Student: The target is a DUF4160 domain-containing protein from Methylobacteriaceae, possibly just one domain of it: MGYARLPTVLRLGSLRVVIYPADHRPAHVHMIGDGNEAVFILGCPDGPIVLRENRGFAFATVRAIARDLAGHRAHLCESWRHIHG

The starting binder is a nanobody: QVQLVESGGGLVQAGGSLRLSCAASGSIFSTYDMGWYRQAPGKQRELVAVIDTDDFPLYADSVEGRSTISSDNAKNTVYLQLSSLKPEDTAVYYCNAASSSSRYAGSPESYWGQGTQVTVSS

Predicted complex (target, then binder):
Amino acid sequence: MGYARLPTVLRLGSLRVVIYPADHRPAHVHMIGDGNEAVFILGCPDGPIVLRENRGFAFATVRAIARDLAGHRAHLCESWRHIHG
Amino acid sequence: QVQLVESGGGLVQAGGSLRLSCAASGSIFSTYDMGWYRQAPGKQRELVAVIDTDDFPLYADSVEGRSTISSDNAKNTVYLQLSSLKPEDTAVYYCNAASSSSRYAGSPESYWGQGTQVTVSS
């Protein structure tokens, strides 16, 4: 991969929370780690976290991720806004 | 050891509603996250709706706005209310109970029911 970097905006244990600059609304994050990826819609500013896609994470892990993302929603929504306007 | 029994499935016309019930052995809702998953023929099992031990729900995008997960600790039962049903919702629906584990290390154990068929006709 060239010099383009994936913008990690938060780390949850071994997992990276990533917002890609090329992504489109609604505001969402990619959870990347352990060879797996999942996509969560953030529901900014006050909506619920919603699972859009899960590629490889165990269901229990997806649930734990969702709860932790909800606890960081304000930070993540701010990060989305900084990246996408 | 946890045993889960689903009920409430059946044949329903598009636009209709169903309430699925999952009765669990013992009083487990303070210890286990509960959830509903579904599997259509030829597809992988997917998350529909889950609720953690603090009653915080997570829904799949495909059912958000059309489903409600809830629990009744007195009856040791978790419910999934489905509305505005579409043929694409046709699947076997499974109840799951999973212990919370150390963060992102995965759960050591989870328990599945035998499933209840939901069929949505056009």

Where do they meet?

Tutor: Mainly along a target helix spanning Phe59 to Ala70, and on nearby strands. The helix's Arg63, Arg67 and Asp68 form salt bridges with the binder's Asp33, Asp52 and Asp54, and Arg103, respectively. The binder's Leu58 and Tyr104 lie against hydrophobic patches, while its framework covers the target's Phe59. Numbering is sequential along each chain, with no antibody scheme. All structures and outcomes here are computed predictions, untested by experiment.

Student: With that design as the baseline, what does mutating arginine 103 to glycine in CDR3 do?

Tutor: It is predicted to diminish binding sharply. Arg103 forms a salt bridge with the target's Asp68, whereas glycine only grazes the target's Ala64. In this version of the loop, the charge pair probably helps hold CDR3 in place.

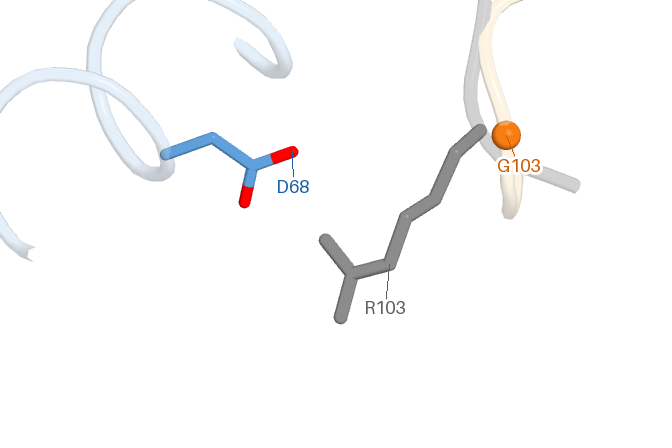
Arginine 103 to glycine near the target's Asp68, with the old side chain in gray, the new in orange and target residues in blue. Throughout, dashed lines are the polar contacts of just the one model drawn; the discussion ignores those that don't recur across predictions.

Student: And arginine 103 to tyrosine?

Tutor: The modelled interface deteriorates badly. Tyrosine touches the target's Leu12 and swaps the salt bridge to Asp68 for a hydrogen bond. Meanwhile, the binder's Tyr104 loses contact with the target's Leu15, Thr61 and Ala64, so the new ring may gain its place at its neighbor's expense.

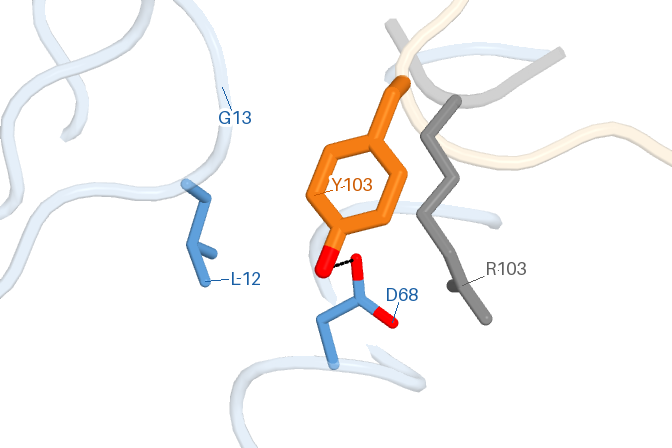
Arginine 103 to tyrosine, with the target's Leu12, Gly13 and Asp68.

Student: What about alanine 98 to glycine with tyrosine 104 to arginine, both in CDR3?

Tutor: That mutant is expected to reduce affinity greatly. Tyr104 rests against the target's Leu12, Leu15, Thr61, Ala64 and Ile65 and hydrogen-bonds to Asp68; arginine finds no lasting contact. Position 98 loses its light touch on the target's Arg63, and the binder shifts. Replacing a ring with a charge on a hydrophobic patch is the likelier cause, though glycine could also loosen the loop.

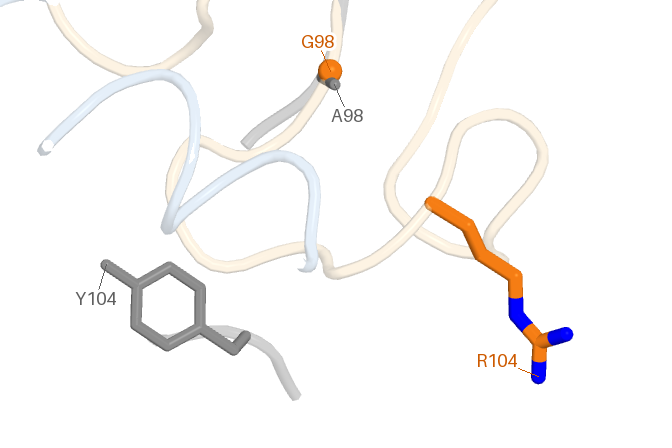
Tyrosine 104 to arginine and alanine 98 to glycine, with the old binder laid onto the new pose and no target residue close enough to draw.

Student: How does proline 108 to valine in CDR3 fare?

Tutor: It is predicted to boost binding, and becomes the baseline. Proline has no stable contact here, but valine settles against the target's Ala60. The binder's Ala105 gains a backbone hydrogen bond to the target's Thr61 as Tyr104 loses its packing there. A small hydrophobic contact and a freer backbone may both help.

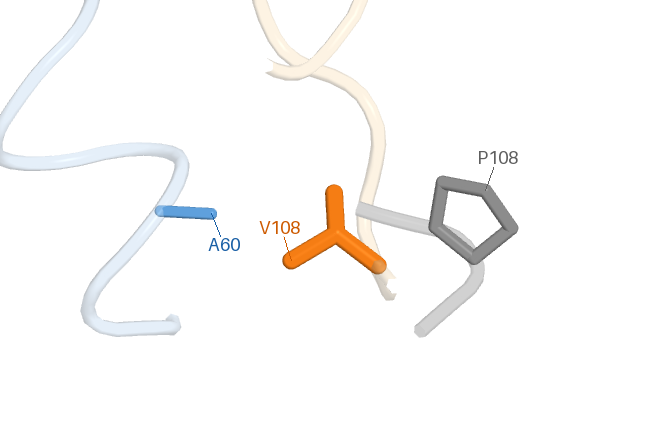
Proline 108 to valine, with the target's Ala60.

Student: What happens with tyrosine 59 to glutamine in CDR2?

Tutor: Predicted affinity is about the same, so the baseline stays. This position hydrogen-bonds to the target's Leu51 backbone to backbone, which glutamine can do too. The binder's Arg45 also reaches the target's Phe59, without evident benefit.

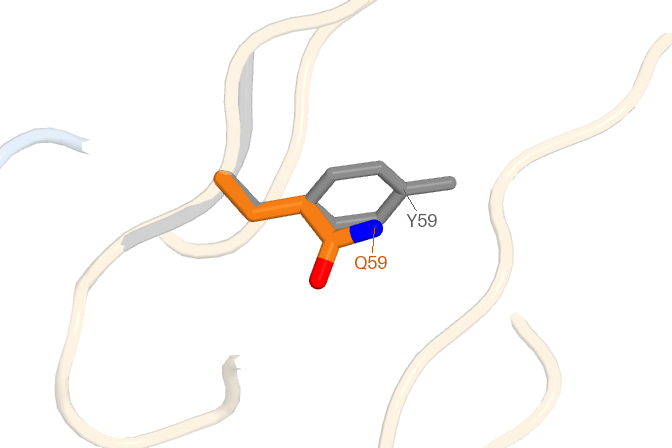
Tyrosine 59 to glutamine, with no target residue close enough to draw.

Student: And serine 101 to proline in CDR3?

Tutor: The modelled interface improves, and the baseline now carries Pro101 and Val108. Serine only brushes the target's Ala60, while proline nestles against Ala60 and Ala64. The binder's Ser99 gains a backbone hydrogen bond to the target's Arg63, and Arg45 meets the target's Phe59. Proline's compact ring probably suits the flat, alanine-lined helix face and steadies the loop. Notably, this comes despite the binder's Arg103 losing its salt bridge.

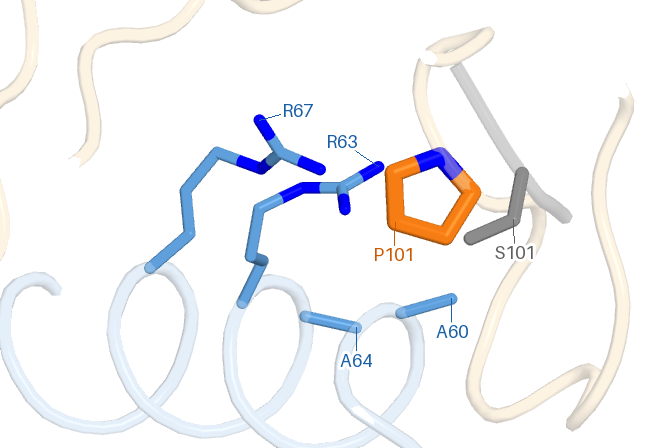
Serine 101 to proline, with the target's Ala60, Arg63, Ala64 and Arg67.

Student: What about aspartate 33 to tyrosine in CDR1, with phenylalanine 56 to tyrosine in CDR2?

Tutor: Together they are expected to reduce affinity severely, and the binder can no longer be placed reliably. In the baseline, Asp33 pairs with the target's Arg63, and Phe56 covers the target's Ala66, Arg67 and Ala70. Trading the acid for a bulky ring seems more disruptive than adding a hydroxyl, but their effects cannot be separated.

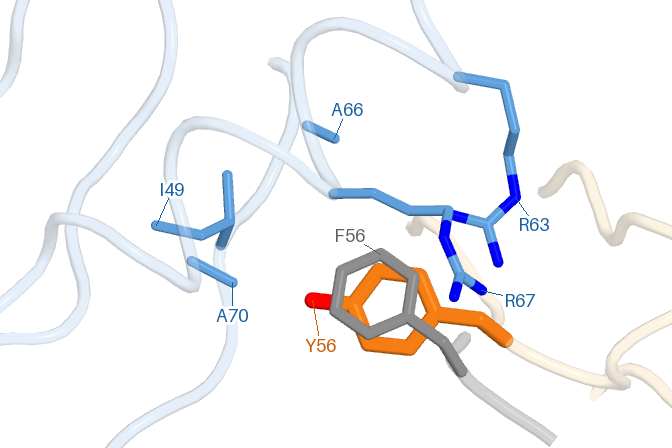
Phenylalanine 56 to tyrosine, with the target's Ile49, Arg63, Ala66, Arg67 and Ala70.

Student: How about aspartate 55 to glycine in CDR2, with serine 99 to glutamine in CDR3?

Tutor: The modelled interface holds level, and neither is kept. Position 55 has no persistent target contact before or after. Position 99 bonds to the target's Arg63 through its backbone, and glutamine preserves that bond.

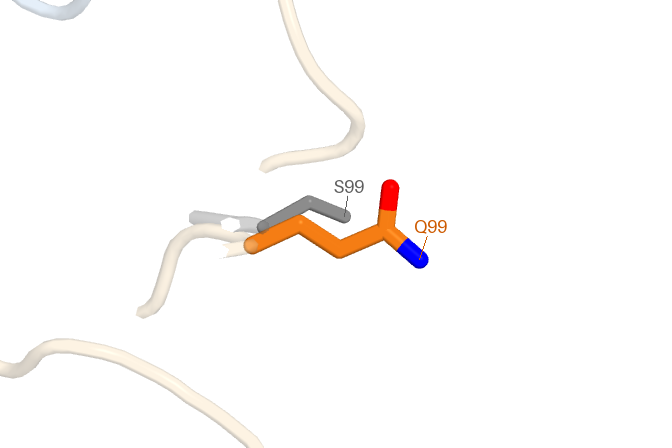
Serine 99 to glutamine, with no target residue close enough to draw.

Student: And aspartate 52 to glutamate in CDR2, with serine 100 to aspartate in CDR3?

Tutor: The pair is predicted to diminish binding substantially. Glu52 keeps the salt bridge to the target's Arg67, and Asp100 adds another where serine only skimmed Arg63. The binder's Arg103 even regains the target's Asp68, though Asp61 leaves the target's Ile41. These contacts do not explain the drop; perhaps too many acids crowd around one arginine.

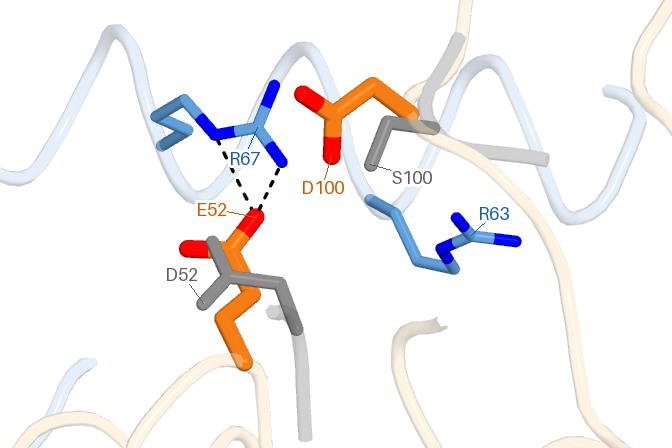
Aspartate 52 to glutamate and serine 100 to aspartate, with the target's Arg63 and Arg67.

Student: What does leucine 58 to tyrosine in CDR2 do?

Tutor: The modelled interface deteriorates drastically, leaving the binder's position uncertain. Leu58 fits among the target's Phe40, Ile49, Val50 and Ala66, where strands meet the helix. Tyrosine is plausibly too large for that hydrophobic pocket, and its hydroxyl would be costly to bury.

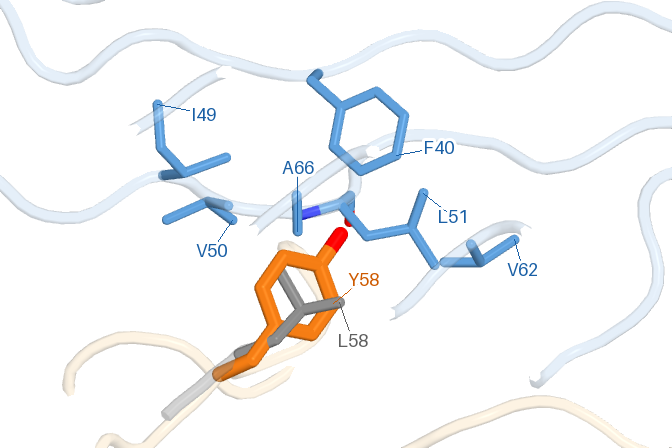
Leucine 58 to tyrosine laid onto the baseline's pose, with the target's Phe40, Ile49, Val50, Leu51, Val62 and Ala66.

Student: What about tyrosine 59 to glutamate with valine 108 to proline?

Tutor: Expect a large reduction in affinity. Glu59 retains the backbone bond to the target's Leu51, and Pro108 still touches the target's Ala60. Elsewhere, the binder's Ser99 loses its backbone bond to the target's Arg63, while Tyr37 gains a bond to that arginine. Undoing the earlier gain at 108 may alter the loop, but the new charge at 59 could also contribute.

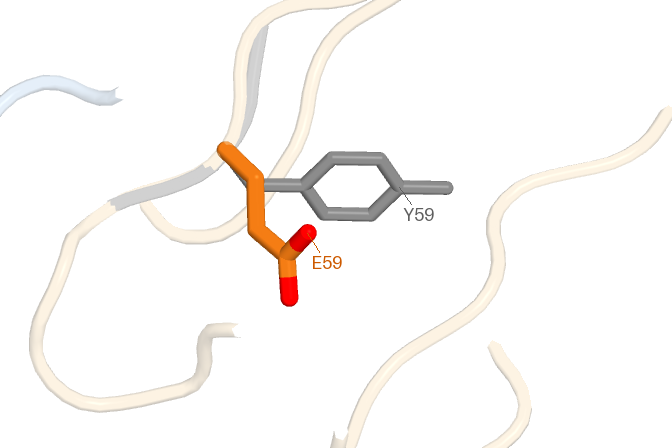
Tyrosine 59 to glutamate, with no target residue close enough to draw.

Student: And serine 99 to glutamine by itself?

Tutor: Predicted binding is essentially unchanged, with the backbone bond to the target's Arg63 intact. This suggests the earlier mutation at 55 is neutral too, rather than hiding an effect at 99.

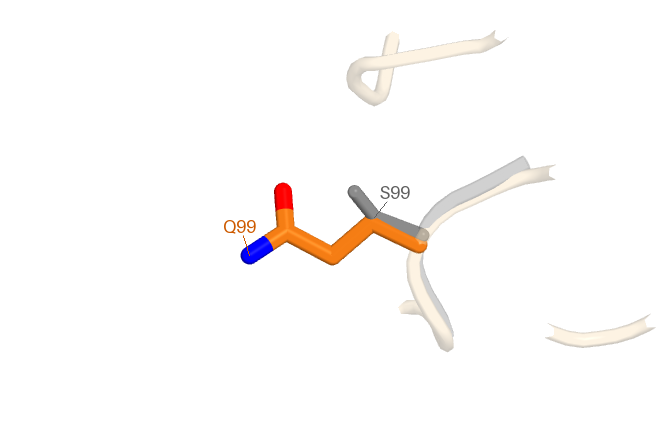
Serine 99 to glutamine alone, with no target residue close enough to draw.

Student: How does proline 57 to isoleucine in CDR2 fare with arginine 103 to glycine?

Tutor: This mutant is expected to enhance affinity, and both mutations join the baseline. Position 57 makes no steady contact either way. Position 103 trades a faint touch on the target's Gly13 for one on Ala64. The binder's Leu58 gains the target's Leu51, and Gly106 forms a backbone hydrogen bond to the target's Thr61. Unlike in the starting design, Arg103 has no salt bridge left to lose, which may be why glycine is now acceptable. Neither mutation can take sole credit.

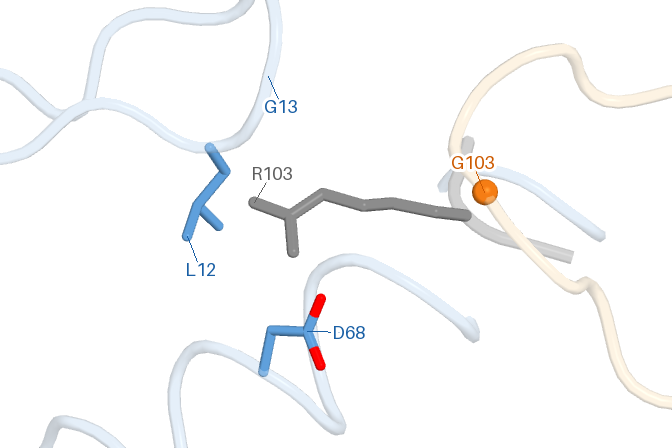
Arginine 103 to glycine, with the target's Leu12, Gly13 and Asp68.

Student: What happens with aspartate 52 to tyrosine?

Tutor: Expected affinity hardly moves, and the baseline stands. The salt bridge to the target's Arg67 goes, but tyrosine lies against Arg63 and Arg67 and hydrogen-bonds to the Arg63 backbone. Aromatic rings pair well with arginines, so the exchange may be even.

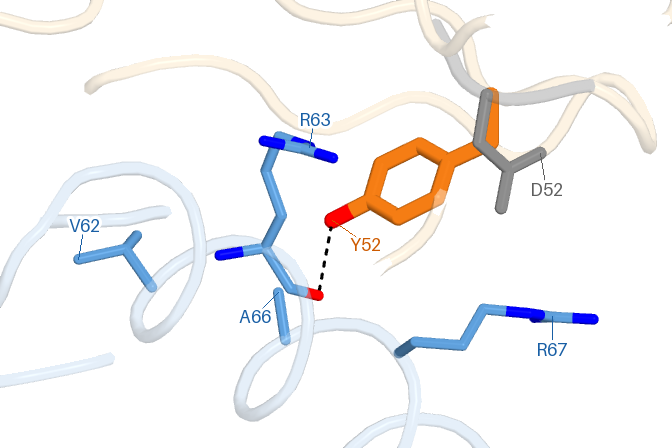
Aspartate 52 to tyrosine, with the target's Val62, Arg63, Ala66 and Arg67.

Student: And aspartate 52 to glutamate with alanine 105 to glutamine in CDR3?

Tutor: The modelled interface is comparable, so neither is adopted. Glutamate maintains the salt bridge to the target's Arg67, and Gln105 gives up only alanine's marginal contact with the target's Thr61. Since Glu52 is tolerated here, Asp100 or the combination becomes the suspect in the earlier drop, although the baseline differs.

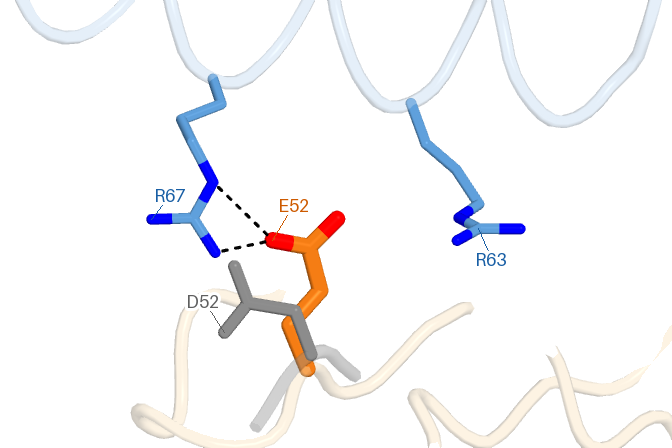
Aspartate 52 to glutamate, with the target's Arg63 and Arg67.

Student: What about serine 99 to aspartate with alanine 105 to tyrosine?

Tutor: No clear change in binding is predicted, and the baseline remains. Asp99 keeps the backbone bond to the target's Arg63. Tyr105 reaches further than alanine, hydrogen-bonding to the target's Ser14 and touching Leu15, but the binder's Gly106 loses its bond to the target's Thr61. Gains and losses may cancel.

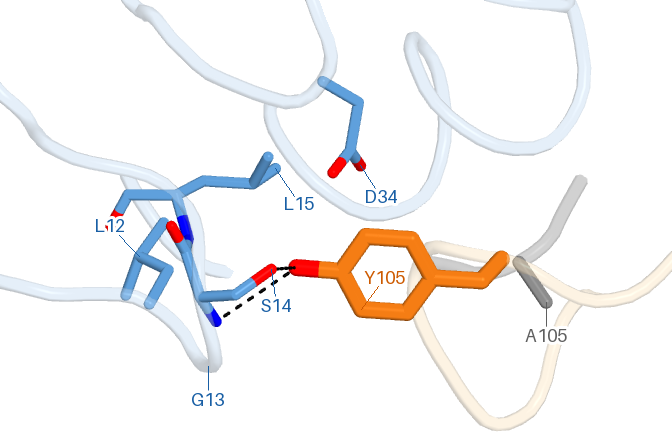
Alanine 105 to tyrosine, with the target's Leu12, Gly13, Ser14, Leu15 and Asp34.

Student: How about glycine 106 to serine in CDR3?

Tutor: It leaves expected affinity much as it is, and is not kept. Serine loses glycine's backbone bond to the target's Thr61 and only grazes Ala58, Ala60 and Thr61. The binder's Ala105 takes over the bond, which probably compensates.

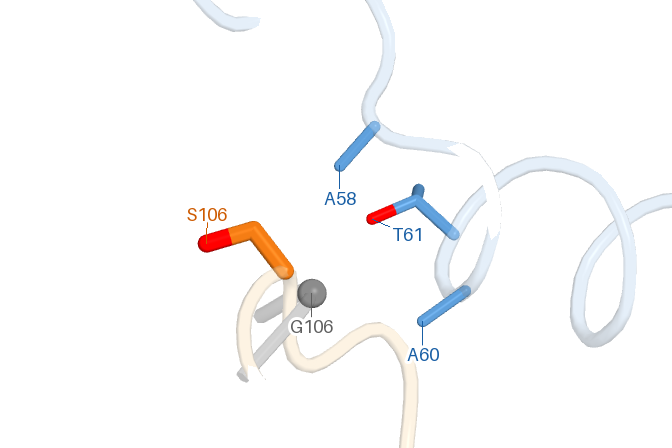
Glycine 106 to serine, with the target's Ala58, Ala60 and Thr61.

Student: And tyrosine 59 to phenylalanine?

Tutor: The modelled interface neither improves nor deteriorates appreciably, so tyrosine stays. The backbone bond to the target's Leu51 persists, and the hydroxyl appears dispensable.

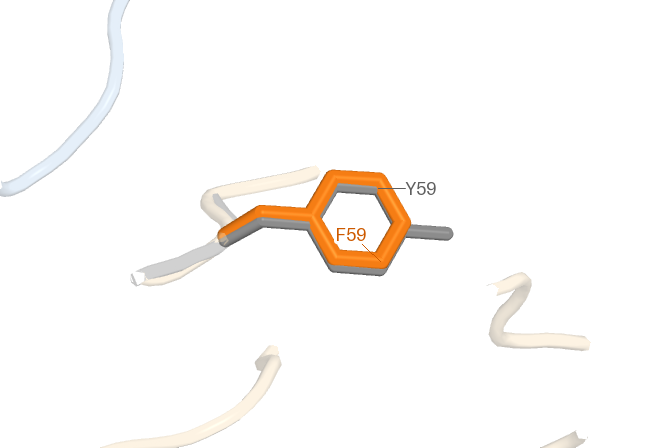
Tyrosine 59 to phenylalanine, with no target residue close enough to draw.

Student: What does leucine 58 to serine do?

Tutor: It is predicted to diminish binding steeply, and no dependable placement emerges. Leucine contacts the target's Phe40, Ile49, Val50, Leu51 and Ala66, a pocket that small, polar serine would likely leave unfilled. Taken with the tyrosine mutant, this suggests that both size and hydrophobicity matter.

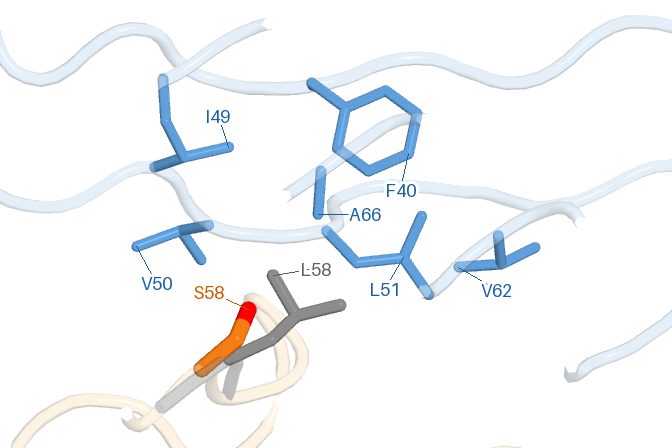
Leucine 58 to serine laid onto the baseline's pose, with the target's Phe40, Ile49, Val50, Leu51, Val62 and Ala66.

Student: Which design comes out best overall?

Tutor: The baseline carrying proline 57 to isoleucine, serine 101 to proline, arginine 103 to glycine and proline 108 to valine. Its interface is confidently modelled, and it is expected to enhance affinity greatly over the start.

Its sequence is: QVQLVESGGGLVQAGGSLRLSCAASGSIFSTYDMGWYRQAPGKQRELVAVIDTDDFILYADSVEGRSTISSDNAKNTVYLQLSSLKPEDTAVYYCNAASSPSGYAGSVESYWGQGTQVTVSS

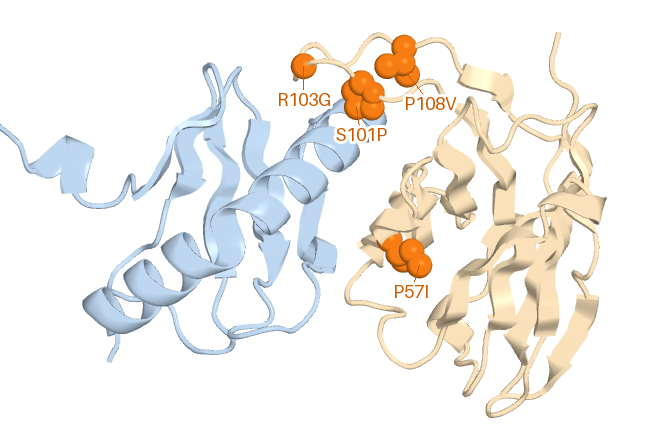
The final complex, with the target pale blue, the binder pale orange and side chains that differ from the start as orange spheres.

Student: So what does this target want from a binder?

Tutor: The predictions favor leucine at binder position 58, filling the pocket between the target's strands and helix, and tyrosine at 104, covering the target's Leu12, Leu15 and Ile65 while bonding to Asp68. They favor compact nonpolar side chains, Pro101 and Val108, against the target's Ala60 and Ala64.

The binder's Asp33 and Asp54 pair with the target's Arg63 and Arg67, with Phe56 alongside, while position 52 accepts an acid or tyrosine. Framework residues cover the target's Phe59 and meet its strand at Leu51. Binder positions 59 and 99 work through their backbones and tolerate several side chains.

The predictions argue against a bulky or small polar residue at 58, and against removing Arg103 while it holds a salt bridge. Less certainly, since these come from paired mutations, avoid arginine at 104, tyrosines at 33 and 56, glutamate at 59 with proline at 108, and further acids around the target's Arg67.